User: The target is NsrR, an HTH-type transcriptional repressor from a Flavobacteriales bacterium. Its largely helical site mixes acidic and basic side chains with a few nonpolar ones. How can an antibody Fv cover that surface without leaving buried charges unpartnered?

Target: MFSKACEYGIRAAMCLASFGRTDRRMSIREVAERTGSPEAFTAKVLRKLVEGGVVVSQRGPHGGFLISPEQARKIRISHIVDLIDGDSVYKGCGLGLDTCDARKPCPLHDQFAKVRADLRSMLEGTTLHDVVNGVPLDRIILKR

Starting Fv: VH: QVQLQESGPGLVAPSQSLSITCTVSGFSLSYNYMNWVRQPPGKGLEWLGMIKPKGSTYYNSALKSRLSISKDNSKSQVFLKMNSLHTDDTARYYCARLNALQEEYWGQGTTLTVSS VL: DIVLTQSPASLSASVGETVTITCRASGNVNKLLAWYQQKQGKSPQLLVYSASSLADGVPSRFSGSGSGTQYSLKINSLQPEDFGSYYCQHRHSTPWTFGGGTKLEIK

Folding the sequences together gives this model.
Amino acid sequence: MFSKACEYGIRAAMCLASFGRTDRRMSIREVAERTGSPEAFTAKVLRKLVEGGVVVSQRGPHGGFLISPEQARKIRISHIVDLIDGDSVYKGCGLGLDTCDARKPCPLHDQFAKVRADLRSMLEGTTLHDVVNGVPLDRIILKR
Amino acid sequence: QVQLQESGPGLVAPSQSLSITCTVSGFSLSYNYMNWVRQPPGKGLEWLGMIKPKGSTYYNSALKSRLSISKDNSKSQVFLKMNSLHTDDTARYYCARLNALQEEYWGQGTTLTVSS
Amino acid sequence: DIVLTQSPASLSASVGETVTITCRASGNVNKLLAWYQQKQGKSPQLLVYSASSLADGVPSRFSGSGSGTQYSLKINSLQPEDFGSYYCQHRHSTPWTFGGGTKLEIK
């Protein structure tokens, strides 16, 4: 469904939003450790999130990556998906057919279209704050 | 720092095609949403469509058959094409970076007149 | 497509008055609603996003509220610079339609 980059992007954002509730900035190493991803991969994903305005980056000895509570209320999960995977999760045929559209639908075209519309609605309607609010820091499990 | 500048033909005959270019600076098109909006003289704003960071496009339903939005990330340009122009397409055309995560920016707009 | 109906279409008021503009959606937009101000000859400027959050630099005399299908923009103690046109826009689903606009004129 989501690419690995997108899965880890969402996990990284959840991690940063959770610790951002205490104004704690995190290094690439800390994020990678908590999401179970290599540091190089984490750095690549975080760069996309910074460029897209999801994550704030600051250099220096008190620097790191942050998603503040105010920012977490603005960020929808669809924003992260748009930056990393684009629309591929909302499109395509569930049967893998090359030419599946309204003129030549696959046997399940309408059924998959409804599922994908519901997925879009859920991702667009869910803020990062909604996901992390009220979850204790020791209960945030983002590793596999 | 962030700048958006539309450029277009100004005057076009009916039934012809429109092509408007939005040149941006101060941010990457690879990570940002870009929108087109028009405003006929003395009338309200009409959303035309968007192009998402990864290139997916969405259009105003009433105009979809005549619209095409594309971009060139390396040239920092977004393109709006519209076919089969009518006099009703006379408007000021804006490109804009619209999303709630970052500061929004609008170009100054470019005027298109469709007249025979 | 979701249609936004603004009311009133035009409004006359004096400096110092309080005015309210409404935006009714034909379907639930789940607070994904923005308000724009446009002065004559200028590009639109964002005032409110997510129904009630003020954009940076917007005076506190502006406030947005609402949920579901009913939204409003309130302007307390009108200033001379507040006269112009106002538009709501939803971002719940594509297309991101605008309301028809409200022209706020000096009495």
């Amino acid at each position: 469904m989501f690419s690995k980059a997108c899965e880890y992007g969402i996990r990284a954002a959840m991690c940063l939003a959770s610790f951002g509730r205490t104004d704690r900035r995190m290094s690439i190493r800390e994020v990678a450790e908590r999401t179970g991803s290599p540091e190089a991969f984490t750095a690549k994903v975080l760069r996309k999130l910074v460029e897209g305005g999801v994550v704030v980056s600051q250099r220096g000895p008190h620097g790191g990556f942050l998603i503040s509570p105010e920012q977490a209320r603005k960020i929808r999960i669809s924003h992260i998906v748009d930056l990393i995977d684009g629309d591929s999760v909302y499109k395509g045929c569930g049967l893998g057919l090359d030419t599946c559209d309204a003129r030549k639908p696959c046997p399940l075209h309408d059924q998959f279209a409804k599922v994908r519309a519901d997925l879009r609605s859920m991702l667009e309607g869910t803020t990062l704050h909604d996901v992390v609010n009220g979850v204790p820091l020791d209960r945030i499990i983002l590793k596999r | 720092q962030v700048q958006l500048q539309e450029s277009g033909p100004g005057l076009v005959a009916p039934s012809q095609s429109l092509s408007i270019t939005c040149t941006v600076s101060g941010f990457s098109l690879s990570y940002n949403y870009m929108n087109w909006v028009r405003q006929p003289p003395g009338k309200g704003l009409e959303w035309l469509g968007m192009i998402k960071p990864k290139g997916s496009t969405y259009y105003n339903s009433a105009l979809k058959s005549r619209l095409s939005i594309s971009k060139d990330n390396s040239k920092s340009q977004v393109f709006l094409k519209m076919n089969s122009l009518h006099t009703d397409d006379t408007a000021r055309y804006y490109c804009a970076r619209l999303n709630a995560l970052q500061e929004e920016y609008w170009g100054q707009g470019t005027t298109l007149t469709v007249s025979s | 497509d979701i249609v936004l109906t603004q009311s009133p279409a035009s409004l006359s008021a004096s400096v110092g008055e309080t005015v309210t503009i409404t935006c009714r959606a034909s379907g639930n937009v789940n607070k994904l609603l923005a308000w724009y101000q446009q002065k004559q000859g200028k590009s639109p400027q964002l005032l409110v996003y997510s129904a009630s959050s003020l954009a940076d630099g917007v005076p506190s005399r502006f406030s947005g509220s609402g949920s579901g299908t009913q939204y409003s923009l309130k302007i307390n103690s009108l200033q001379p610079e507040d006269f112009g046109s106002y538009y709501c826009q939803h971002r719940h689903s594509t297309p991101w339609t605008f309301g028809g606009g409200t022209k706020l004129e000096i009495k």

Model: Every structure and outcome here is a computational prediction, not a laboratory measurement. Binder residues are marked VH or VL, and unmarked residues are the target's. Numbering runs sequentially along each chain. Each candidate is built on and compared with the template, the best design so far.

User: Rate VH Y31F + VH Y33N + VH L101W: helps, hurts, or neutral?

Model: VH Y31 rests against K48, E51 and L83, VH Y33 hydrogen-bonds to D82, and VH L101 sits against K74, I75 and H79. The changes hurt predicted binding badly. No reliable bound arrangement emerges, so contacts cannot identify the cause.

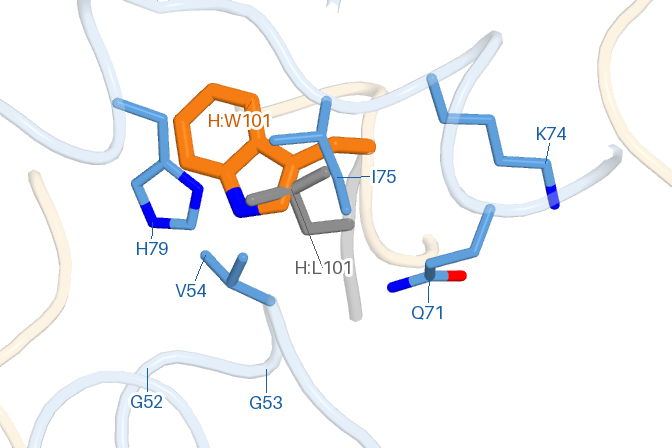
VH L101W is shown by target K74, I75 and H79, with the old side chain gray, the new one orange and target residues blue. Only one of the repeated predictions is pictured each time, with dashes for its possible hydrogen bonds; the discussion ignores those that don't recur across predictions.

User: Is binding lost with VL H92F + VL S93G?

Model: VL H92 only grazes E124, and VL S93 has no lasting contact. Predicted binding rises greatly, and this becomes the template. VL F92 lies against S121 and E124, and the VL G93 backbone hydrogen-bonds to E124, though VH Y31 leaves L83. Together, the ring and flexible glycine probably seat CDR-L3 closer to the helix.

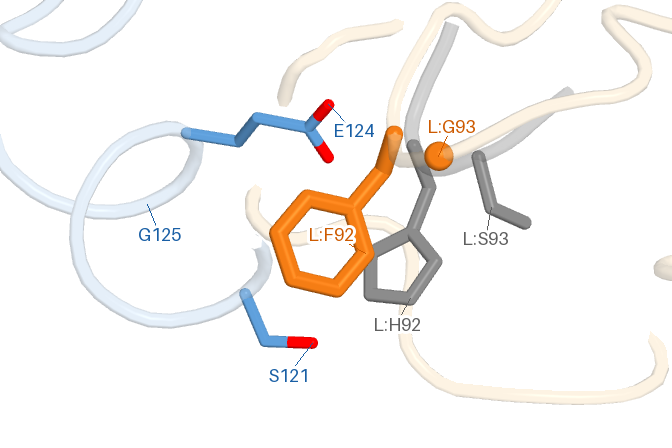
VL H92F + VL S93G appear beside target S121, E124 and G125.

User: Does VH K52R + VH L101F + VL G93H strengthen the hold?

Model: VH K52 forms salt bridges with D82 and D87, VH L101 meets K74, I75 and H79, and VL G93 bonds to E124. Modelled binding gets far weaker, with no dependable placement. All three side chains grow, so crowding is possible but unconfirmed.

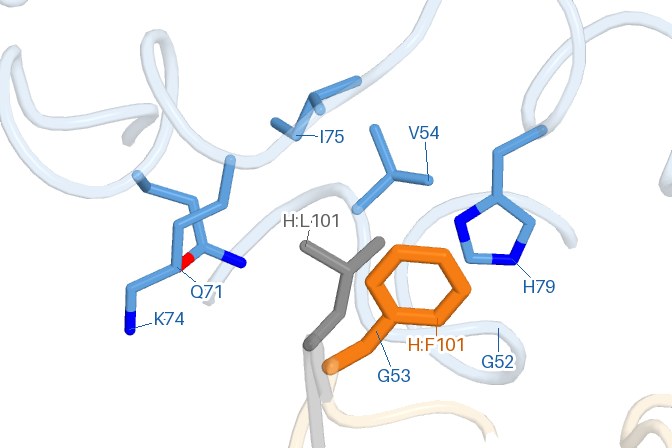
VH L101F is overlaid on the earlier design's pose near target K74, I75 and H79.

User: How does VL F92I + VL G93S rate?

Model: VL F92 touches S121 and E124, and VL G93 supplies the backbone bond to E124. The pair hurts severely in the prediction, and the docking becomes uncertain. A branched isoleucine next to serine may suit this loop poorly.

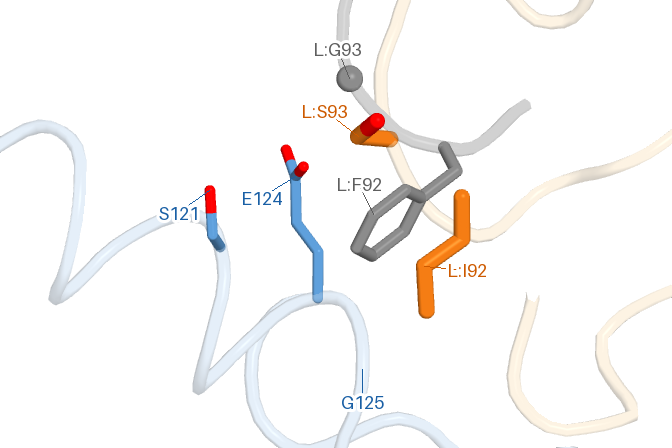
VL F92I + VL G93S are drawn with target S121, E124 and G125.

User: Is binding lost with VH Y58H + VL Y49E?

Model: VH Y58 hydrogen-bonds to D87 and R120, and the framework residue VL Y49 to K74. Binding is predicted to improve, so both changes enter the template. VL E49 forms a salt bridge with K74, while VH H58 keeps the D87 bond. VH L101 also reaches G53 and V54, and VH K54 reaches L83. Pairing an acid with the target's lysine is a plausible reason, though neither change is tested alone.

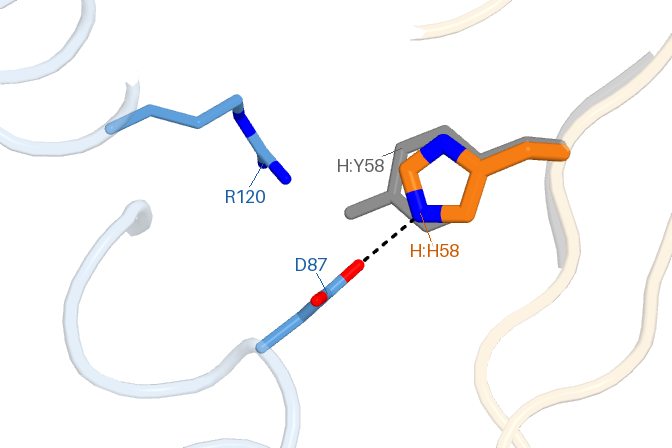
VH Y58H is shown with target D87 and R120.

User: Does VH H58Y + VL G93N + VL T94S tighten the grip?

Model: VH H58 bonds to D87 and VL G93 to E124, while VL T94 has no regular partner. The predicted grip is much weaker. VH Y58 bonds to D87 and R120, but neither new VL residue engages, and VL F92 slips off E124. Loosening CDR-L3 may outweigh the recovered bond.

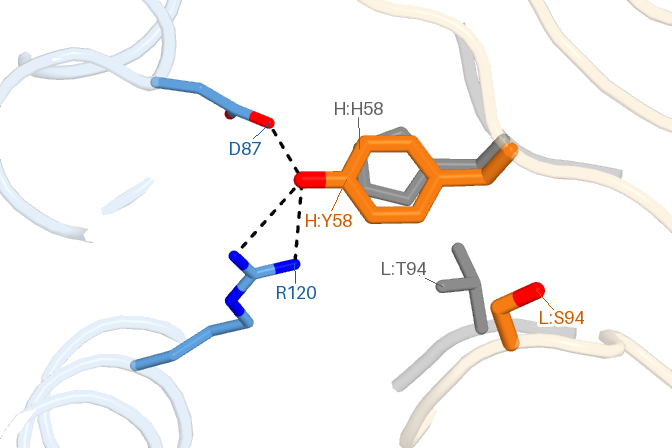
VH H58Y + VL T94S appear with target D87 and R120.

User: Rate VL E49Y + VL F92H.

Model: VL E49 pairs with K74, and VL F92 leans on E124. Restoring the starting residues hurts predicted binding. VL Y49 touches K74 without a salt bridge, and VL H92 merely brushes S121 and E124. Lost charge pairing, looser packing or both could be responsible.

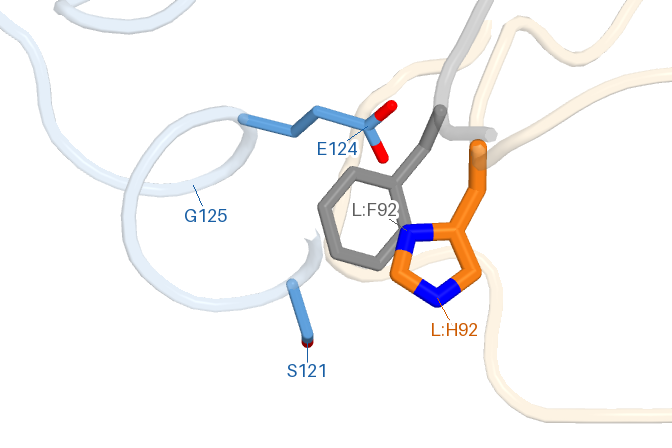
VL F92H is shown near target S121, E124 and G125.

User: Is binding lost with VH H58Y + VL G93N?

Model: VH H58 and VL G93 bond to D87 and E124, respectively. Computed binding declines steeply. VH Y58 retains D87, but VL N93 finds no partner, VL F92 leaves E124, and VH K52 loses its D87 salt bridge. Those losses probably explain a drop that occurs even without VL T94S.

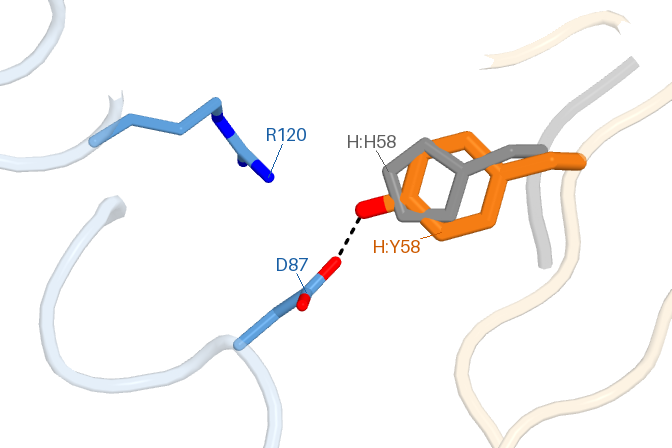
VH H58Y is drawn beside target D87 and R120.

User: Does VH S28A + VL N30T strengthen binding?

Model: VH S28 makes no consistent contact, and VL N30 skims R76 and G125. Expected binding stays roughly where it was, and the template is unchanged. VL T30 hydrogen-bonds to R76 through both backbone and side chain, but such bonds may do little more than replace those to water.

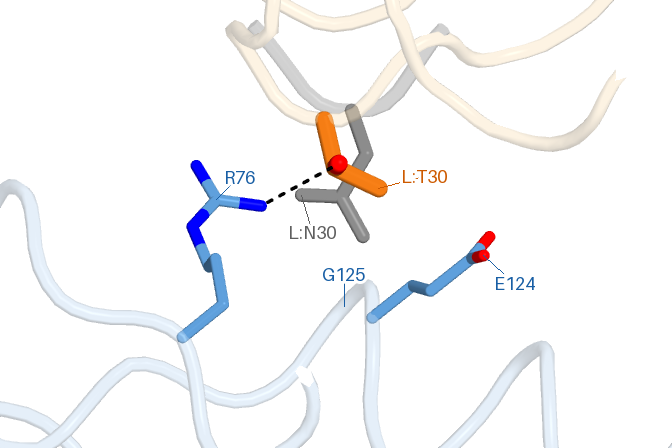
VL N30T appears near target R76, E124 and G125.

User: Does VH Y31F + VH P53W help, hurt, or neither?

Model: VH Y31 spans K48, E51 and L83, and VH P53 in CDR-H2 touches L83. The prediction is much worse. VH W53 contacts L83 and bonds to the D82 backbone, but VH F31 keeps only E51, and VH K52 and VH K54 lose some packing. The bulky indole may displace its neighbours, or the missing hydroxyl may matter.

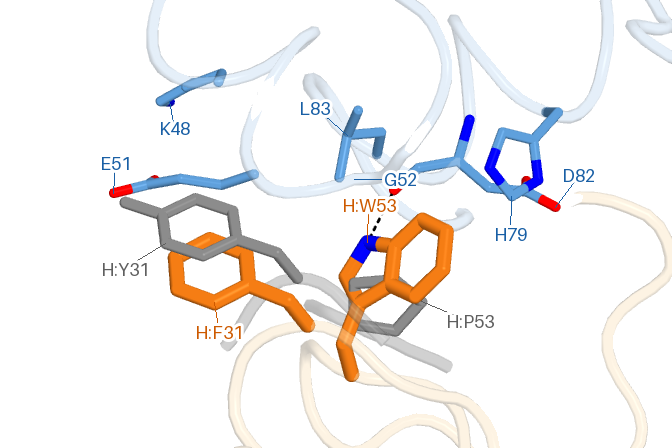
VH Y31F + VH P53W are shown among target K48, E51, D82 and L83.

User: Is binding lost with VL N30Y + VL F92R?

Model: VL N30 lightly touches R76 and G125, and VL F92 rests on E124. Predicted binding declines. VL Y30 finds no stable contact, and VL R92 bonds to S121 instead of pairing with E124. VL G93 also loses its E124 bond, suggesting a shifted loop. A nearby opposite charge does not guarantee a salt bridge.

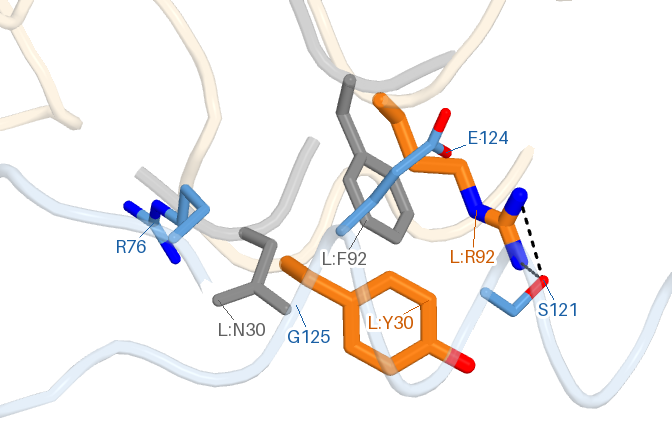
VL N30Y + VL F92R appear with target R76, S121, E124 and G125.

User: Does VH Y33F + VL F92Y improve the hold?

Model: VH Y33 in CDR-H1 hydrogen-bonds to D82, and VL F92 contacts E124. The modelled hold weakens sharply. VH F33 touches H79 and D82 but lacks the hydroxyl for that bond. VL Y92 hardly reaches S121, and VL G93 releases E124. Either acid losing its hydrogen bond could be costly.

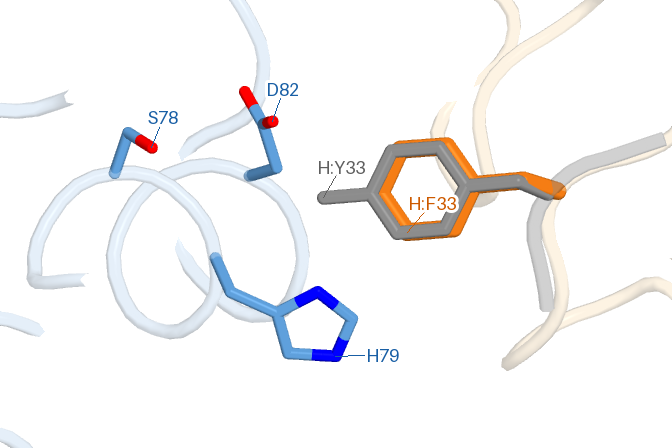
VH Y33F is drawn by target S78, H79 and D82.

User: Rate VH Y31D + VH K54R.

Model: VH Y31 covers K48, E51 and L83, while VH K54 runs along L83 to G86. This candidate hurts predicted binding greatly. VH D31 puts a negative charge beside E51 and gives up the other contacts. VH R54 keeps the packing but approaches positive K48. Repulsion and the lost ring are likely contributors.

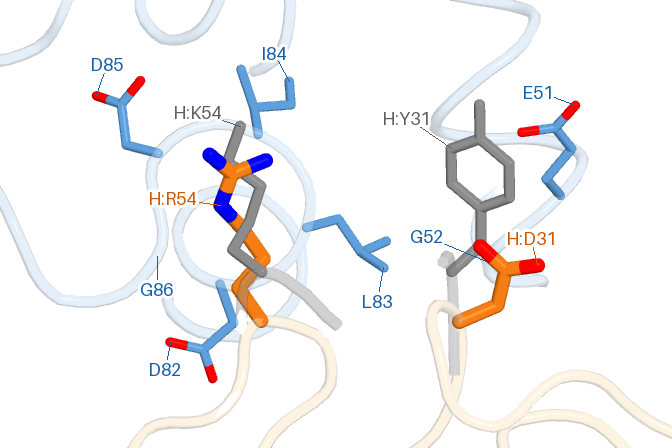
VH Y31D + VH K54R are shown near target E51 and L83 to G86.

User: Is binding lost with VH Y33A + VH L101K?

Model: VH Y33 bonds to D82, and VH L101 in CDR-H3 nestles among G53, V54, K74, I75 and H79. Predicted binding falls heavily, leaving no trustworthy complex to inspect. On chemical grounds, alanine cannot supply the hydroxyl bond, and lysine may be unwelcome in a partly nonpolar patch beside K74.

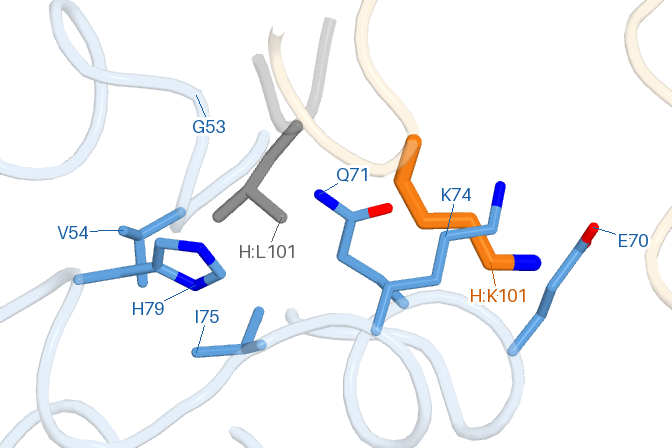
VH L101K is overlaid on the earlier design's pose near target V54, K74, I75 and H79.

User: Does VH Y33T + VH H58T + VL N30E strengthen binding?

Model: VH Y33 and VH H58 bond to D82 and D87, respectively, and VL N30 grazes R76 and G125. Computed binding gets far weaker. Neither threonine engages, probably because both are too short, and VL E30 only brushes R76, with no salt bridge.

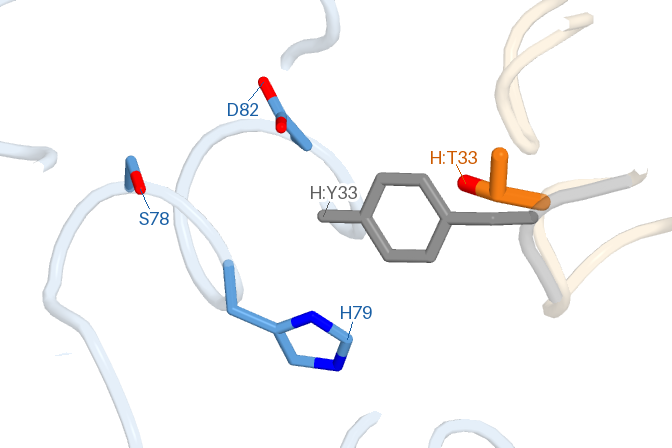
VH Y33T appears beside target S78, H79 and D82.

User: How does VH Y31I + VH L101A rate?

Model: VH Y31 lies across K48, E51 and L83, and VH L101 covers the patch around I75. The pair is predicted to hurt. VH I31 retains only E51, while VH A101 touches G53 and makes a backbone bond to Q71. The bonds from VH H58 to D87 and VL G93 to E124 disappear. New VL contacts with G125 apparently cannot offset these losses.

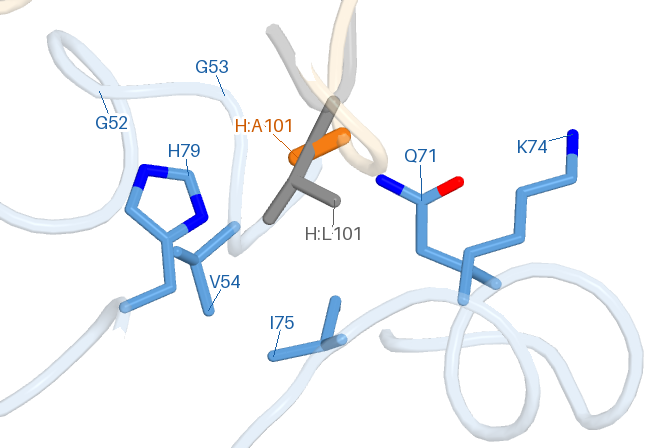
VH L101A is drawn with target G53, Q71, K74, I75 and H79.

User: Is binding lost with VH P53L + VL F92Y + VL G93N?

Model: VH P53 touches L83, while VL F92 and VL G93 both engage E124. Predicted binding improves, making this the template. VH L53 lies against D82 and L83 and forms a backbone hydrogen bond to D82, plausibly through the amide hydrogen that proline lacks. VL Y92 bonds backbone to backbone with G125, and VL N93 bonds to S121. VH Y31 gains a bond to E51 but leaves K48, and VH K52 loses its D82 salt bridge. Both VL changes also occur in much poorer candidates, so their value seems to depend on each other or on VH L53.

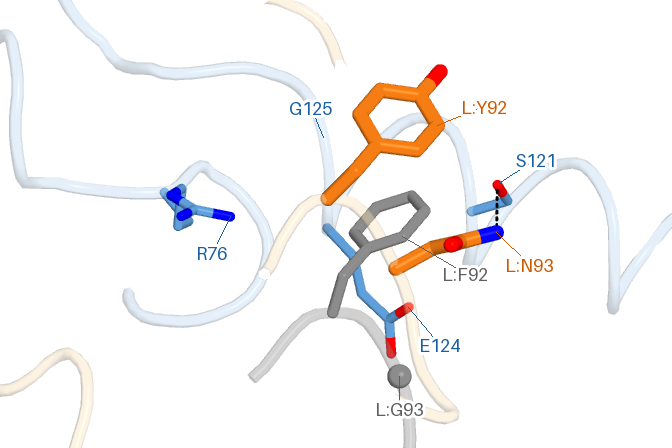
VL F92Y + VL G93N are shown with target R76, S121, E124 and G125.

User: Which design comes out best overall?

Model: That last candidate, which is predicted to bind far better than the start. It carries VH P53L + VH Y58H + VL Y49E + VL H92Y + VL S93N.

Final Fv: VH: QVQLQESGPGLVAPSQSLSITCTVSGFSLSYNYMNWVRQPPGKGLEWLGMIKLKGSTHYNSALKSRLSISKDNSKSQVFLKMNSLHTDDTARYYCARLNALQEEYWGQGTTLTVSS VL: DIVLTQSPASLSASVGETVTITCRASGNVNKLLAWYQQKQGKSPQLLVESASSLADGVPSRFSGSGSGTQYSLKINSLQPEDFGSYYCQHRYNTPWTFGGGTKLEIK

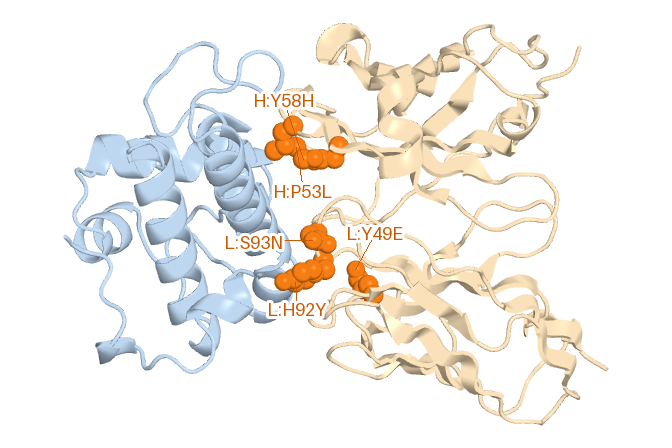
The whole final complex shows the target in pale blue, the binder in pale orange and side chains that differ from the start as orange spheres.

User: What does this target want from a binder?

Model: The predictions favor hydrogen-bond donors that can reach its acids: tyrosines at VH 31 and VH 33 for E51 and D82, and VH K52 and VH S56 for D87. They favor medium nonpolar side chains alongside, with leucine at VH 53 against L83 and at VH 101 against K74, I75 and H79. Histidine at VH 58 and glutamate at VL 49 help as a pair, although in the final model the histidine rests on R120 and the K74 salt bridge is not evident.

They also favor a CDR-L3 seated along S121 to G125, with an uncharged aromatic ring at VL 92 and a compatible neighbour. VL F92 with VL G93 serves in one setting. VL Y92 with VL N93 serves in the final one, where VL T94 takes over E124 and VL N30 bonds to G125 and D130.

Candidates fare worse when they replace VH Y31, VH Y33 or VH L101, put an acid beside E51, or loosen CDR-L3. Because the changes always come in groups, these are predicted preferences for combinations, and any new bond needs weighing against what its neighbours lose.